# Substitutions in a minibinder against a DUF11 domain-containing protein

The target is a DUF11 domain-containing protein from Erythrobacteraceae.

Target sequence: MFDHKFVIASMFAASVAFSTPSFAQTTVELQGDVKVVRIVEEAGKRVETYAEPTQVVPGDRLKFTTSYRNGTSELVENFVITNPLPKAVLLTDAGDFEVSVDGGETFGPLESRTVSLPEGGSRPAMLADVEQVRWTIASIAPGASGQVTYFASVR

Starting binder sequence: MKSIYLKVSDNEIIVIDYEINKKQLYVQVFIYIKDKDIESISFKAEQFAPFDSQEEVDEFKKMSLEEKVEYLKEKSKELKKYDFEILGEE

Predicted complex (target, then binder):
Amino acid sequence: MFDHKFVIASMFAASVAFSTPSFAQTTVELQGDVKVVRIVEEAGKRVETYAEPTQVVPGDRLKFTTSYRNGTSELVENFVITNPLPKAVLLTDAGDFEVSVDGGETFGPLESRTVSLPEGGSRPAMLADVEQVRWTIASIAPGASGQVTYFASVR
Amino acid sequence: MKSIYLKVSDNEIIVIDYEINKKQLYVQVFIYIKDKDIESISFKAEQFAPFDSQEEVDEFKKMSLEEKVEYLKEKSKELKKYDFEILGEE
């Protein structure tokens, strides 16, 4: 049995040099969901329920949920989830997320955001000015899952 | 953000909203069904991040509208359920 190992080793070394993964995002799975918020009475109490949004009208309140899962064997830290709001909705509630009102150029608390006026100057941003929301997940253990949520109304 | 509009029927439109942020592409697919007798819409959404590299994002940017829609249909569970006509992008 002569020197088959040298040929195999050379081929494997060259292959390994080109197979390096370049992206952390392939290791955290994301899945979005949308529900419409409905208020029903159960045993005399007002209870929020969540239904498929099969017939919604302007003003209806929607719950947007992004679920994440770390399917790897490695700890993931400071994972950023950025959700642009669909054009058909307006943000209605503050939350534990940062917002952008400038096309995703900057993110921060809503209270620190301003909107430029066409003729110059600025005004404080409002919920209706929000174009994107962002969460930073401090850590996601291997196999761990979680969710982030925002609420918006149909325009 | 950009929106692609697809016609499914006289009363059914799909809107694909997408945003490119650095090397990420977030895609949201919204299905709007306008009832002819009642001014209402049905709202179904799918969200996914189809790209993991700047190269894939750059290739997507170069695609024609038809190529973008075909690529997204390949990645989407909801878009596969429909036959549609591309109306345009804005």

All structures and binding effects described here are model predictions, not experimental findings.

## D52E

Binder Asp52 lies in a loop and grazes target Phe23 and Thr26. With D52E in place, the binder is predicted to outperform the starting design. The longer glutamate finds no lasting partner, while elsewhere binder Tyr26 gains contact with target Leu30, so any benefit may be indirect. This variant becomes the reference, the best design so far, on which further substitutions are built.

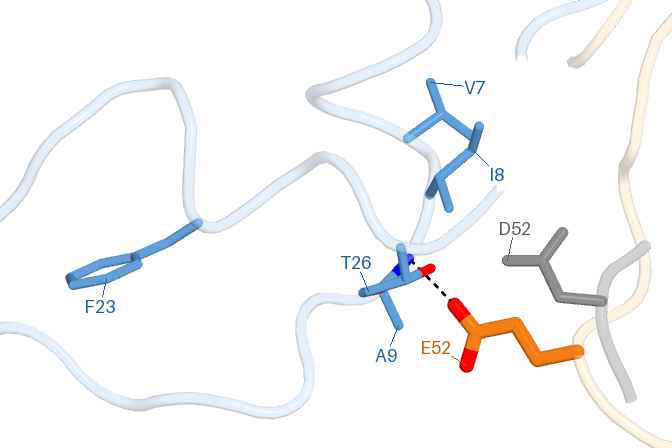
D52E, with the old side chain in gray, the new one in orange, and target residues, including Phe23 and Thr26, in blue. Here and below, any dashes link polar atoms that lie close in one sampled model; some don't hold up in repeat predictions, and the text doesn't count them.

## E46F

Binder Glu46, on strand 4, has no consistent contact with the target. Per the model, E46F probably lowers affinity. The new ring only brushes target Gly32, suggesting that it gives up a well-solvated charge for very little hydrophobic burial. The reference keeps Glu46.

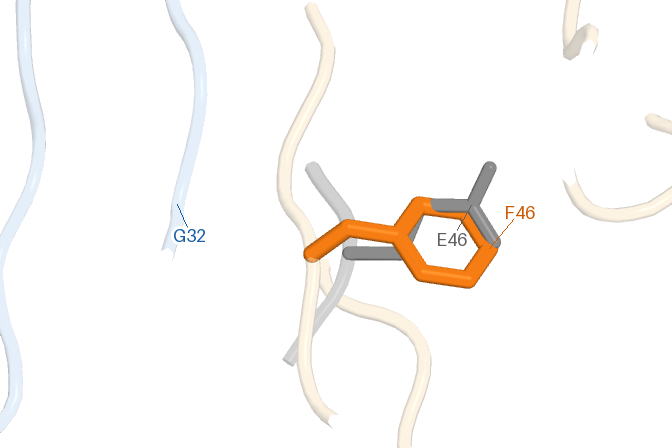
E46F beside target Gly32.

## S3W

On strand 1, binder Ser3 forms a hydrogen bond with target Lys87. The S3W substitution compromises predicted affinity. Tryptophan rests against Lys87 without that bond, the binder settles differently, and its Ser42 loses a hydrogen bond to the backbone of target Thr54. A bulky ring seems a poor replacement for the small hydroxyl group, and Ser3 stays.

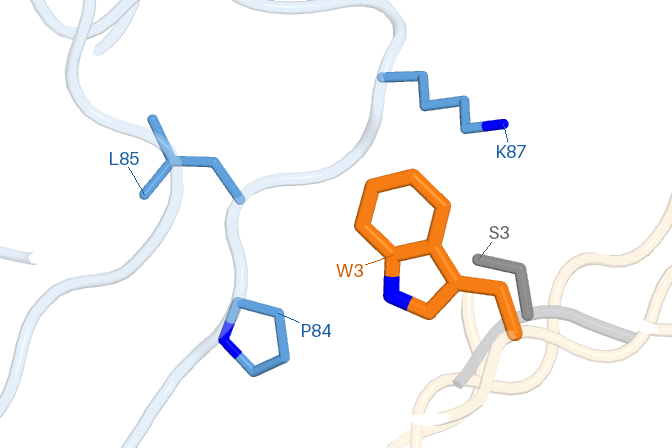
S3W near target Pro84, Leu85 and Lys87, with the old binder laid onto the new pose.

## Q47M

Binder Gln47, on strand 4, lies against target Leu30 in the reference. With Q47M, the binder is expected to underperform the reference. Methionine contacts target Thr66 and Asn83 instead. These polar neighbors may suit an amide better than a thioether; indeed, Gln47 hydrogen-bonds to Asn83 in the starting design. Glutamine is retained.

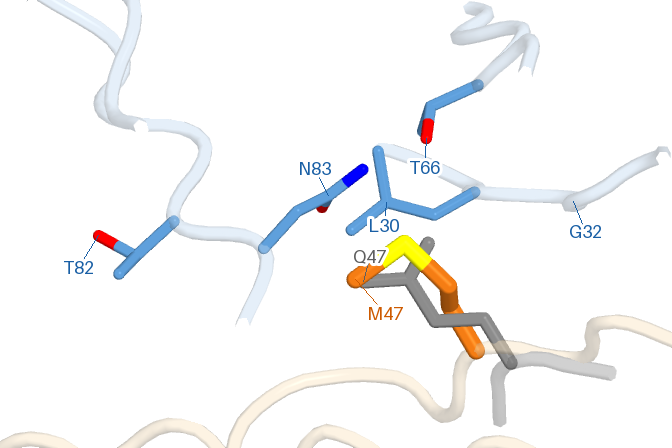
Q47M among target Leu30, Gly32, Thr66, Thr82 and Asn83.

## S3D

This variant returns to binder Ser3, the hydrogen-bond partner of target Lys87. The model indicates that S3D probably weakens binding. Although aspartate could in principle form a salt bridge with lysine, it makes no persistent contact. The binder moves, and its Phe43 loses target Val34, Pro53 and Phe64. Both replacements at position 3 lose the hydrogen bond, so serine's size and geometry appear to matter, and it remains.

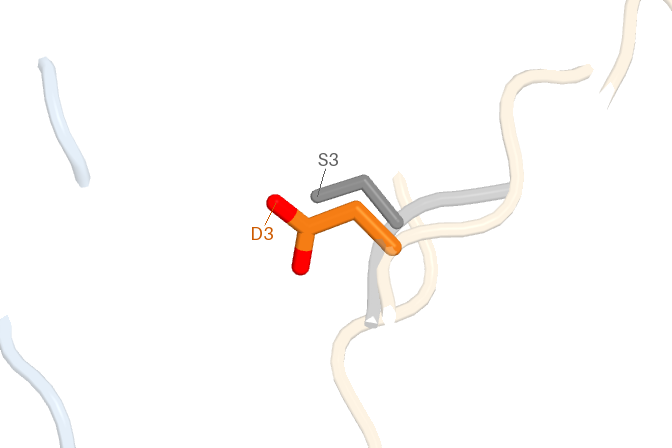
S3D, with the old binder laid onto the new pose and no target residue close enough to draw.

## Y32R

Binder Tyr32, on strand 3, sits against target Ala88. The Y32R substitution severely compromises predicted affinity. Arginine fails to engage the target. A flat ring can cover alanine's methyl group, whereas a flexible, charged side chain tends to favor water, which may account for part of the loss. The reference is unchanged.

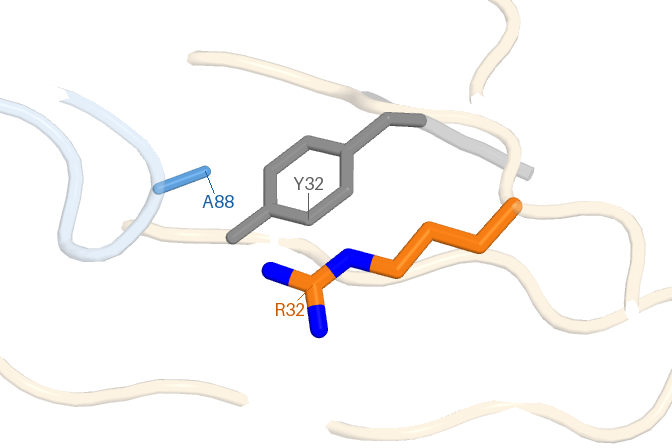
Y32R near target Ala88, with the old binder laid onto the new pose.

## M1Y

The binder's N-terminal Met1 touches target Pro84. Carrying M1Y, the binder falls behind the reference in the prediction. Tyrosine keeps Pro84 and also reaches target Gln132, but binder Ser42 loses contact with target Thr54. The local gain may come at the expense of the fit along strand 4. Met1 is kept.

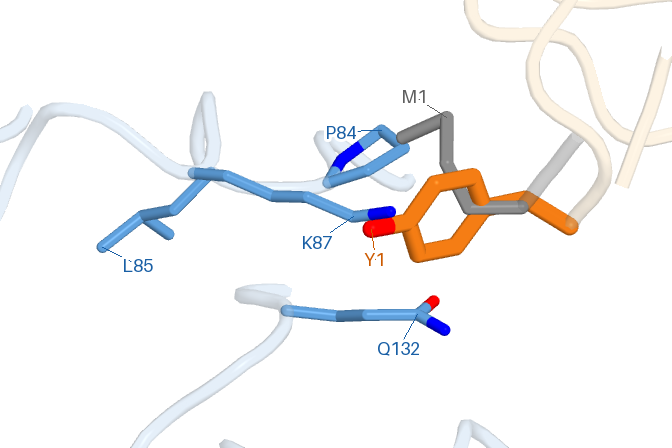
M1Y with target Pro84, Leu85, Lys87 and Gln132, the old binder laid onto the new pose.

## F30I/F48L

Binder Phe30, on strand 3, covers target Pro84 and Pro86, while binder Phe48, on strand 4, has no stable partner at this stage. Per the model, F30I/F48L probably lowers affinity sharply.

Binder Ile30 only skims target Pro86, and binder Leu48 only skims target Leu30. The binder also repositions: its Tyr26 loses target Leu30, and its Phe43 loses target Pro53 and Phe64. The smaller, branched side chains may fit this surface poorly, but their individual effects cannot be separated. Neither is carried forward.

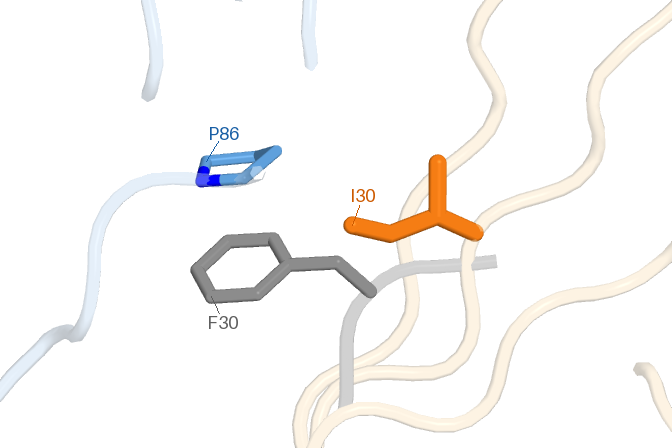
F30I beside target Pro86, with the old binder laid onto the new pose.

## S40T/A49I

Both positions are on binder strand 4, where Ser40 contacts target Gln55 and Ala49 has no regular target contact. The S40T/A49I pair greatly boosts predicted affinity.

Thr40 still meets Gln55, and Ile49 still lacks a partner, but the binder adopts a new position. Its Ile41 gains a backbone-to-backbone hydrogen bond with target Gln55, its Gln28 reaches target Pro86, and its Phe30 exchanges Pro86 for target Ala88. Binder Tyr26 and Tyr32 lose target Leu30 and Ala88, respectively.

Threonine and isoleucine are β-branched and favor extended backbones, so they may steady strand 4 for pairing with the target. Neither can be credited alone, and both enter the reference.

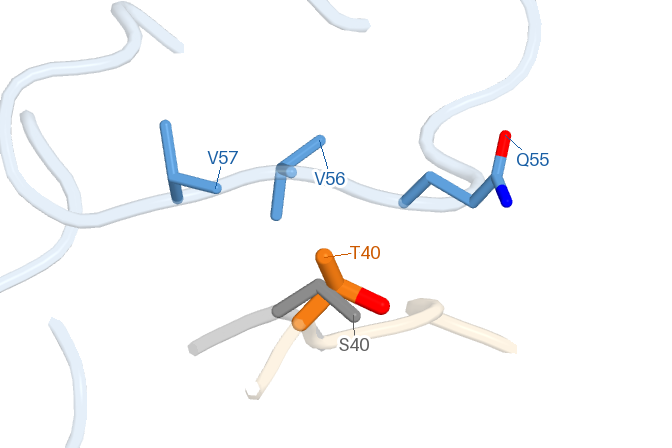
S40T alongside target Gln55, Val56 and Val57.

## Q28N

Binder Gln28, on strand 3, now rests against target Pro86. With Q28N in place, the binder is predicted to surpass the reference. The shorter amide contacts target Pro84 instead. Binder Met1 gains target Leu85 and Pro86, although binder Glu46 loses a hydrogen bond to the backbone of target Asp33. Removing a methylene may let this proline-containing loop nestle closer. Asn28 joins the reference.

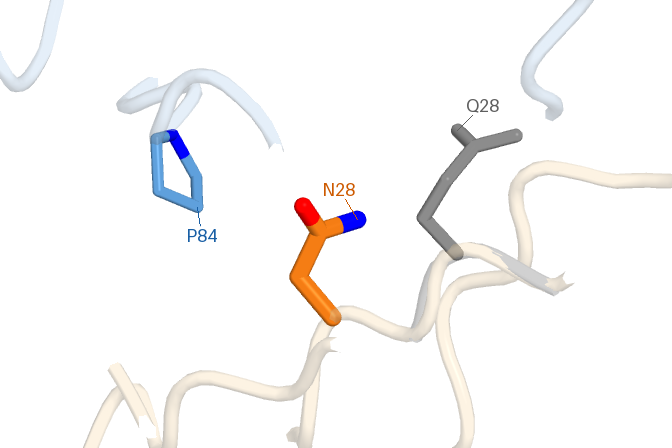
Q28N beside target Pro84, with the old binder laid onto the new pose.

## D17A

Binder Asp17, on strand 2, lies against target Pro86 and Lys87 and hydrogen-bonds to the Lys87 backbone. According to the model, D17A probably causes a large drop in affinity.

Alanine keeps none of these interactions, and binder Met1 and Ser3 lose their hydrogen bonds to Lys87 as well. New bonds from binder Glu19 to target Gln132 and from binder Glu46 to the backbone of target Asp33 do not compensate. The carboxylate appears to organize the whole polar network around Lys87, and the reference retains it.

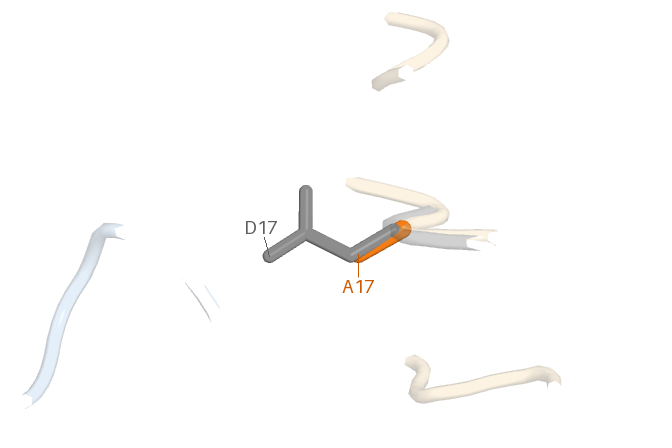
D17A, with the old binder laid onto the new pose and no target residue near enough to show.

## F30N/F48R

In the current reference, binder Phe30 contacts target Phe64, Pro84 and Pro86, and binder Phe48 contacts target Leu30, Gln31 and Thr66. The F30N/F48R pair leaves predicted affinity about the same.

Asn30 retains only Pro86. Arg48 keeps target Leu30 and forms hydrogen bonds with target Asn83 and the Thr82 backbone. Binder Phe43 gains target Phe64 and Pro86, while binder Met1 loses Leu85, Pro86 and its backbone bond to Lys87. The gains plausibly offset the losses, which might explain the contrast with F30I/F48L. Both phenylalanines stay.

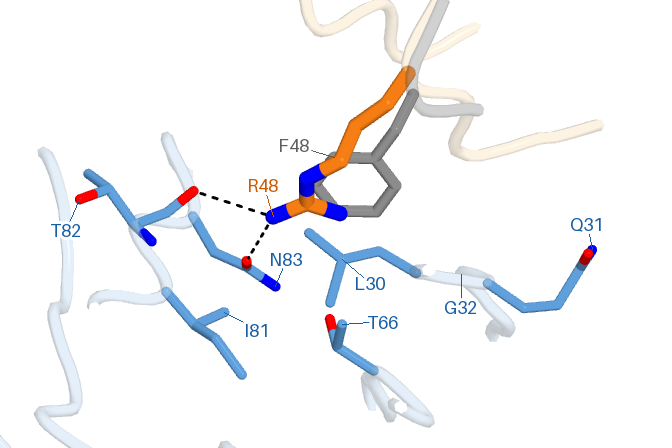
F48R among target Leu30, Gln31, Thr66, Thr82 and Asn83.

## F30M

Here binder Phe30, with its contacts to target Phe64, Pro84 and Pro86, is replaced alone. With F30M, the binder is expected to roughly match the reference. Methionine keeps Phe64 and Pro86 and trades Pro84 for target Val34, while binder Met1 loses its backbone bond to target Lys87. A flexible hydrophobic chain can apparently do the ring's job, but without an advantage it is not adopted.

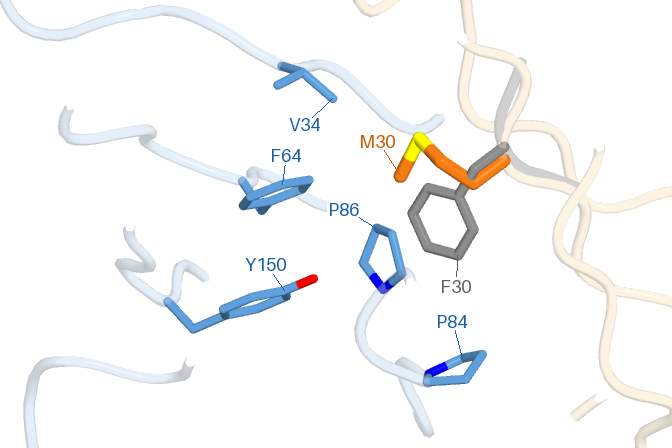
F30M with target Val34, Phe64, Pro84, Pro86 and Tyr150.

## K2N

Binder Lys2, on strand 1, has only a glancing contact with target Lys87. Per the model, K2N probably makes little difference to affinity. Asparagine does not engage the target. Binder Glu19 gains a hydrogen bond to target Gln132, and binder Met1 loses Leu85, Pro86 and its backbone bond to Lys87. The side chain at position 2 seems to contribute little, and the reference stands.

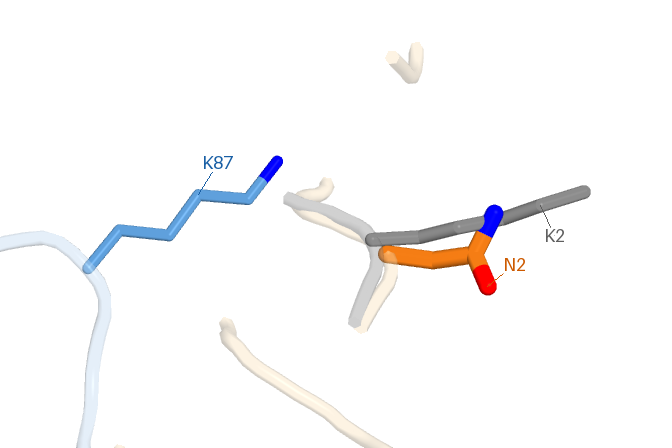
K2N near target Lys87.

## E39I

Binder Glu39, on strand 4, just reaches target Val57. The E39I substitution largely spares predicted affinity. Isoleucine is equally peripheral, so its hydrophobicity probably buys little burial. Binder Met1 and Glu19 change contacts as they do with K2N, and binder Phe48 gains target Gly32. Glu39 is retained.

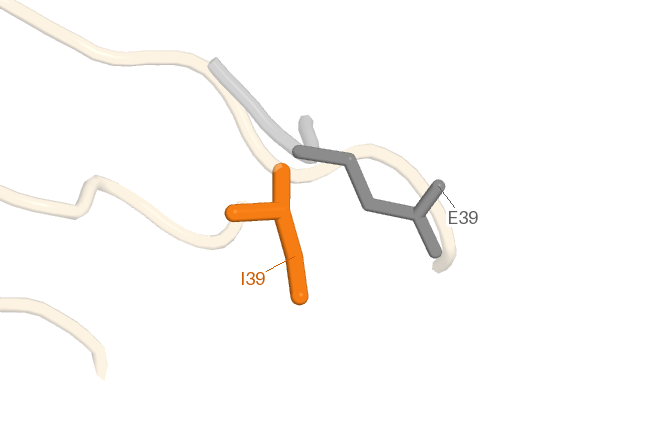
E39I, with no target residue close enough to draw.

## Y26W

Binder Tyr26, on strand 3, touches target Leu30 and hydrogen-bonds to the backbone of target Thr82. With Y26W in place, the binder is computed to be about level with the reference. Tryptophan gives up both interactions and lies over target Pro84, Leu85 and Pro86, the very residues that binder Met1 loses. The larger ring seems to take over surface that was already covered. Tyr26 stays.

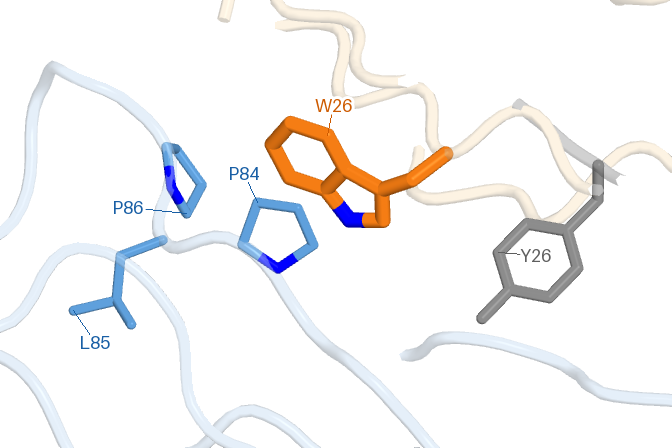
Y26W against target Pro84, Leu85 and Pro86, with the old binder laid onto the new pose.

## F43S

Binder Phe43, on strand 4, contacts target Val34, Pro53, Val56, Leu62 and Val89, and its backbone hydrogen-bonds to that of Pro53. The model suggests that F43S probably reduces affinity greatly.

Serine keeps Val34, Pro53 and the backbone bond, but cannot reach the rest of this hydrophobic patch. Binder Ile41 and Ser42 also lose their hydrogen bonds to the backbone of target Gln55. Binder Phe30 picks up target Val89 and binder Glu19 bonds to target Gln132, without making up the difference. The ring likely both buries the patch and holds the strand pairing in place, and the reference keeps it.

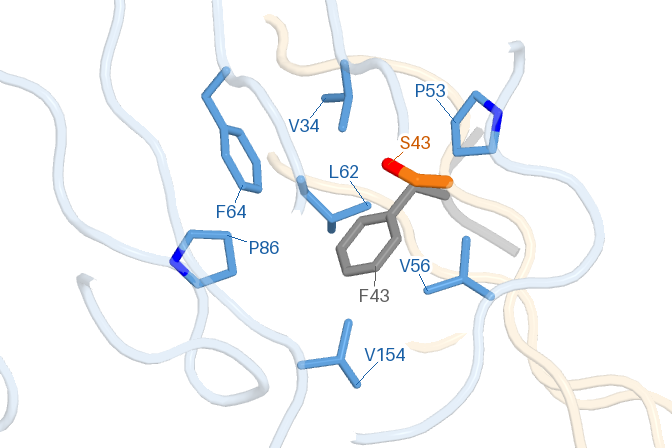
F43S among target Val34, Pro53, Val56, Leu62 and Phe64.

## The final design

The best design overall carries Q28N/S40T/A49I/D52E. It is predicted to bind far better than the starting design, and its interface is modelled with confidence.

Final binder sequence: MKSIYLKVSDNEIIVIDYEINKKQLYVNVFIYIKDKDIETISFKAEQFIPFESQEEVDEFKKMSLEEKVEYLKEKSKELKKYDFEILGEE

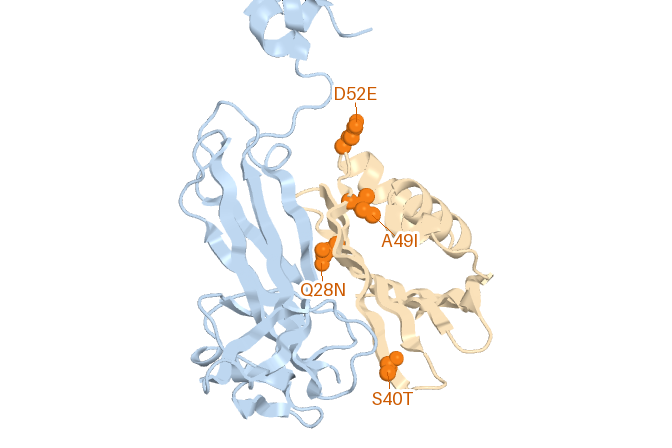
The final complex, with the target in pale blue, the binder in pale orange, and side chains that differ from the start as orange spheres.

## What this target wants from a binder

The predictions favor a large hydrophobic side chain at binder position 43, where phenylalanine covers target Val34, Val56, Leu62 and Val89. Alongside it, binder residues 41 to 43 hydrogen-bond to the backbone of target Pro53, Gln55 and Val56. The β-branched Thr40 and Ile49, tested only together, appear to support this pairing.

At the target loop from Pro84 to Ala88, the predictions favor binder Asp17 and Ser3 as hydrogen-bond partners for Lys87, a short amide at position 28, methionine over tyrosine at position 1, and tyrosine at position 32. Binder position 30 accepts phenylalanine or methionine, and position 26 tyrosine or tryptophan. Glutamine is preferred to methionine at 47, and glutamate to aspartate at 52, though the contacts do not clearly explain the latter. Positions 2 and 39 tolerate the changes tried.

The predictions argue most strongly against truncating binder Phe43 or Asp17, placing arginine at position 32, or combining Ile30 with Leu48. They also disfavor tryptophan or aspartate at position 3, and an aromatic ring at position 46, where it finds little to bury.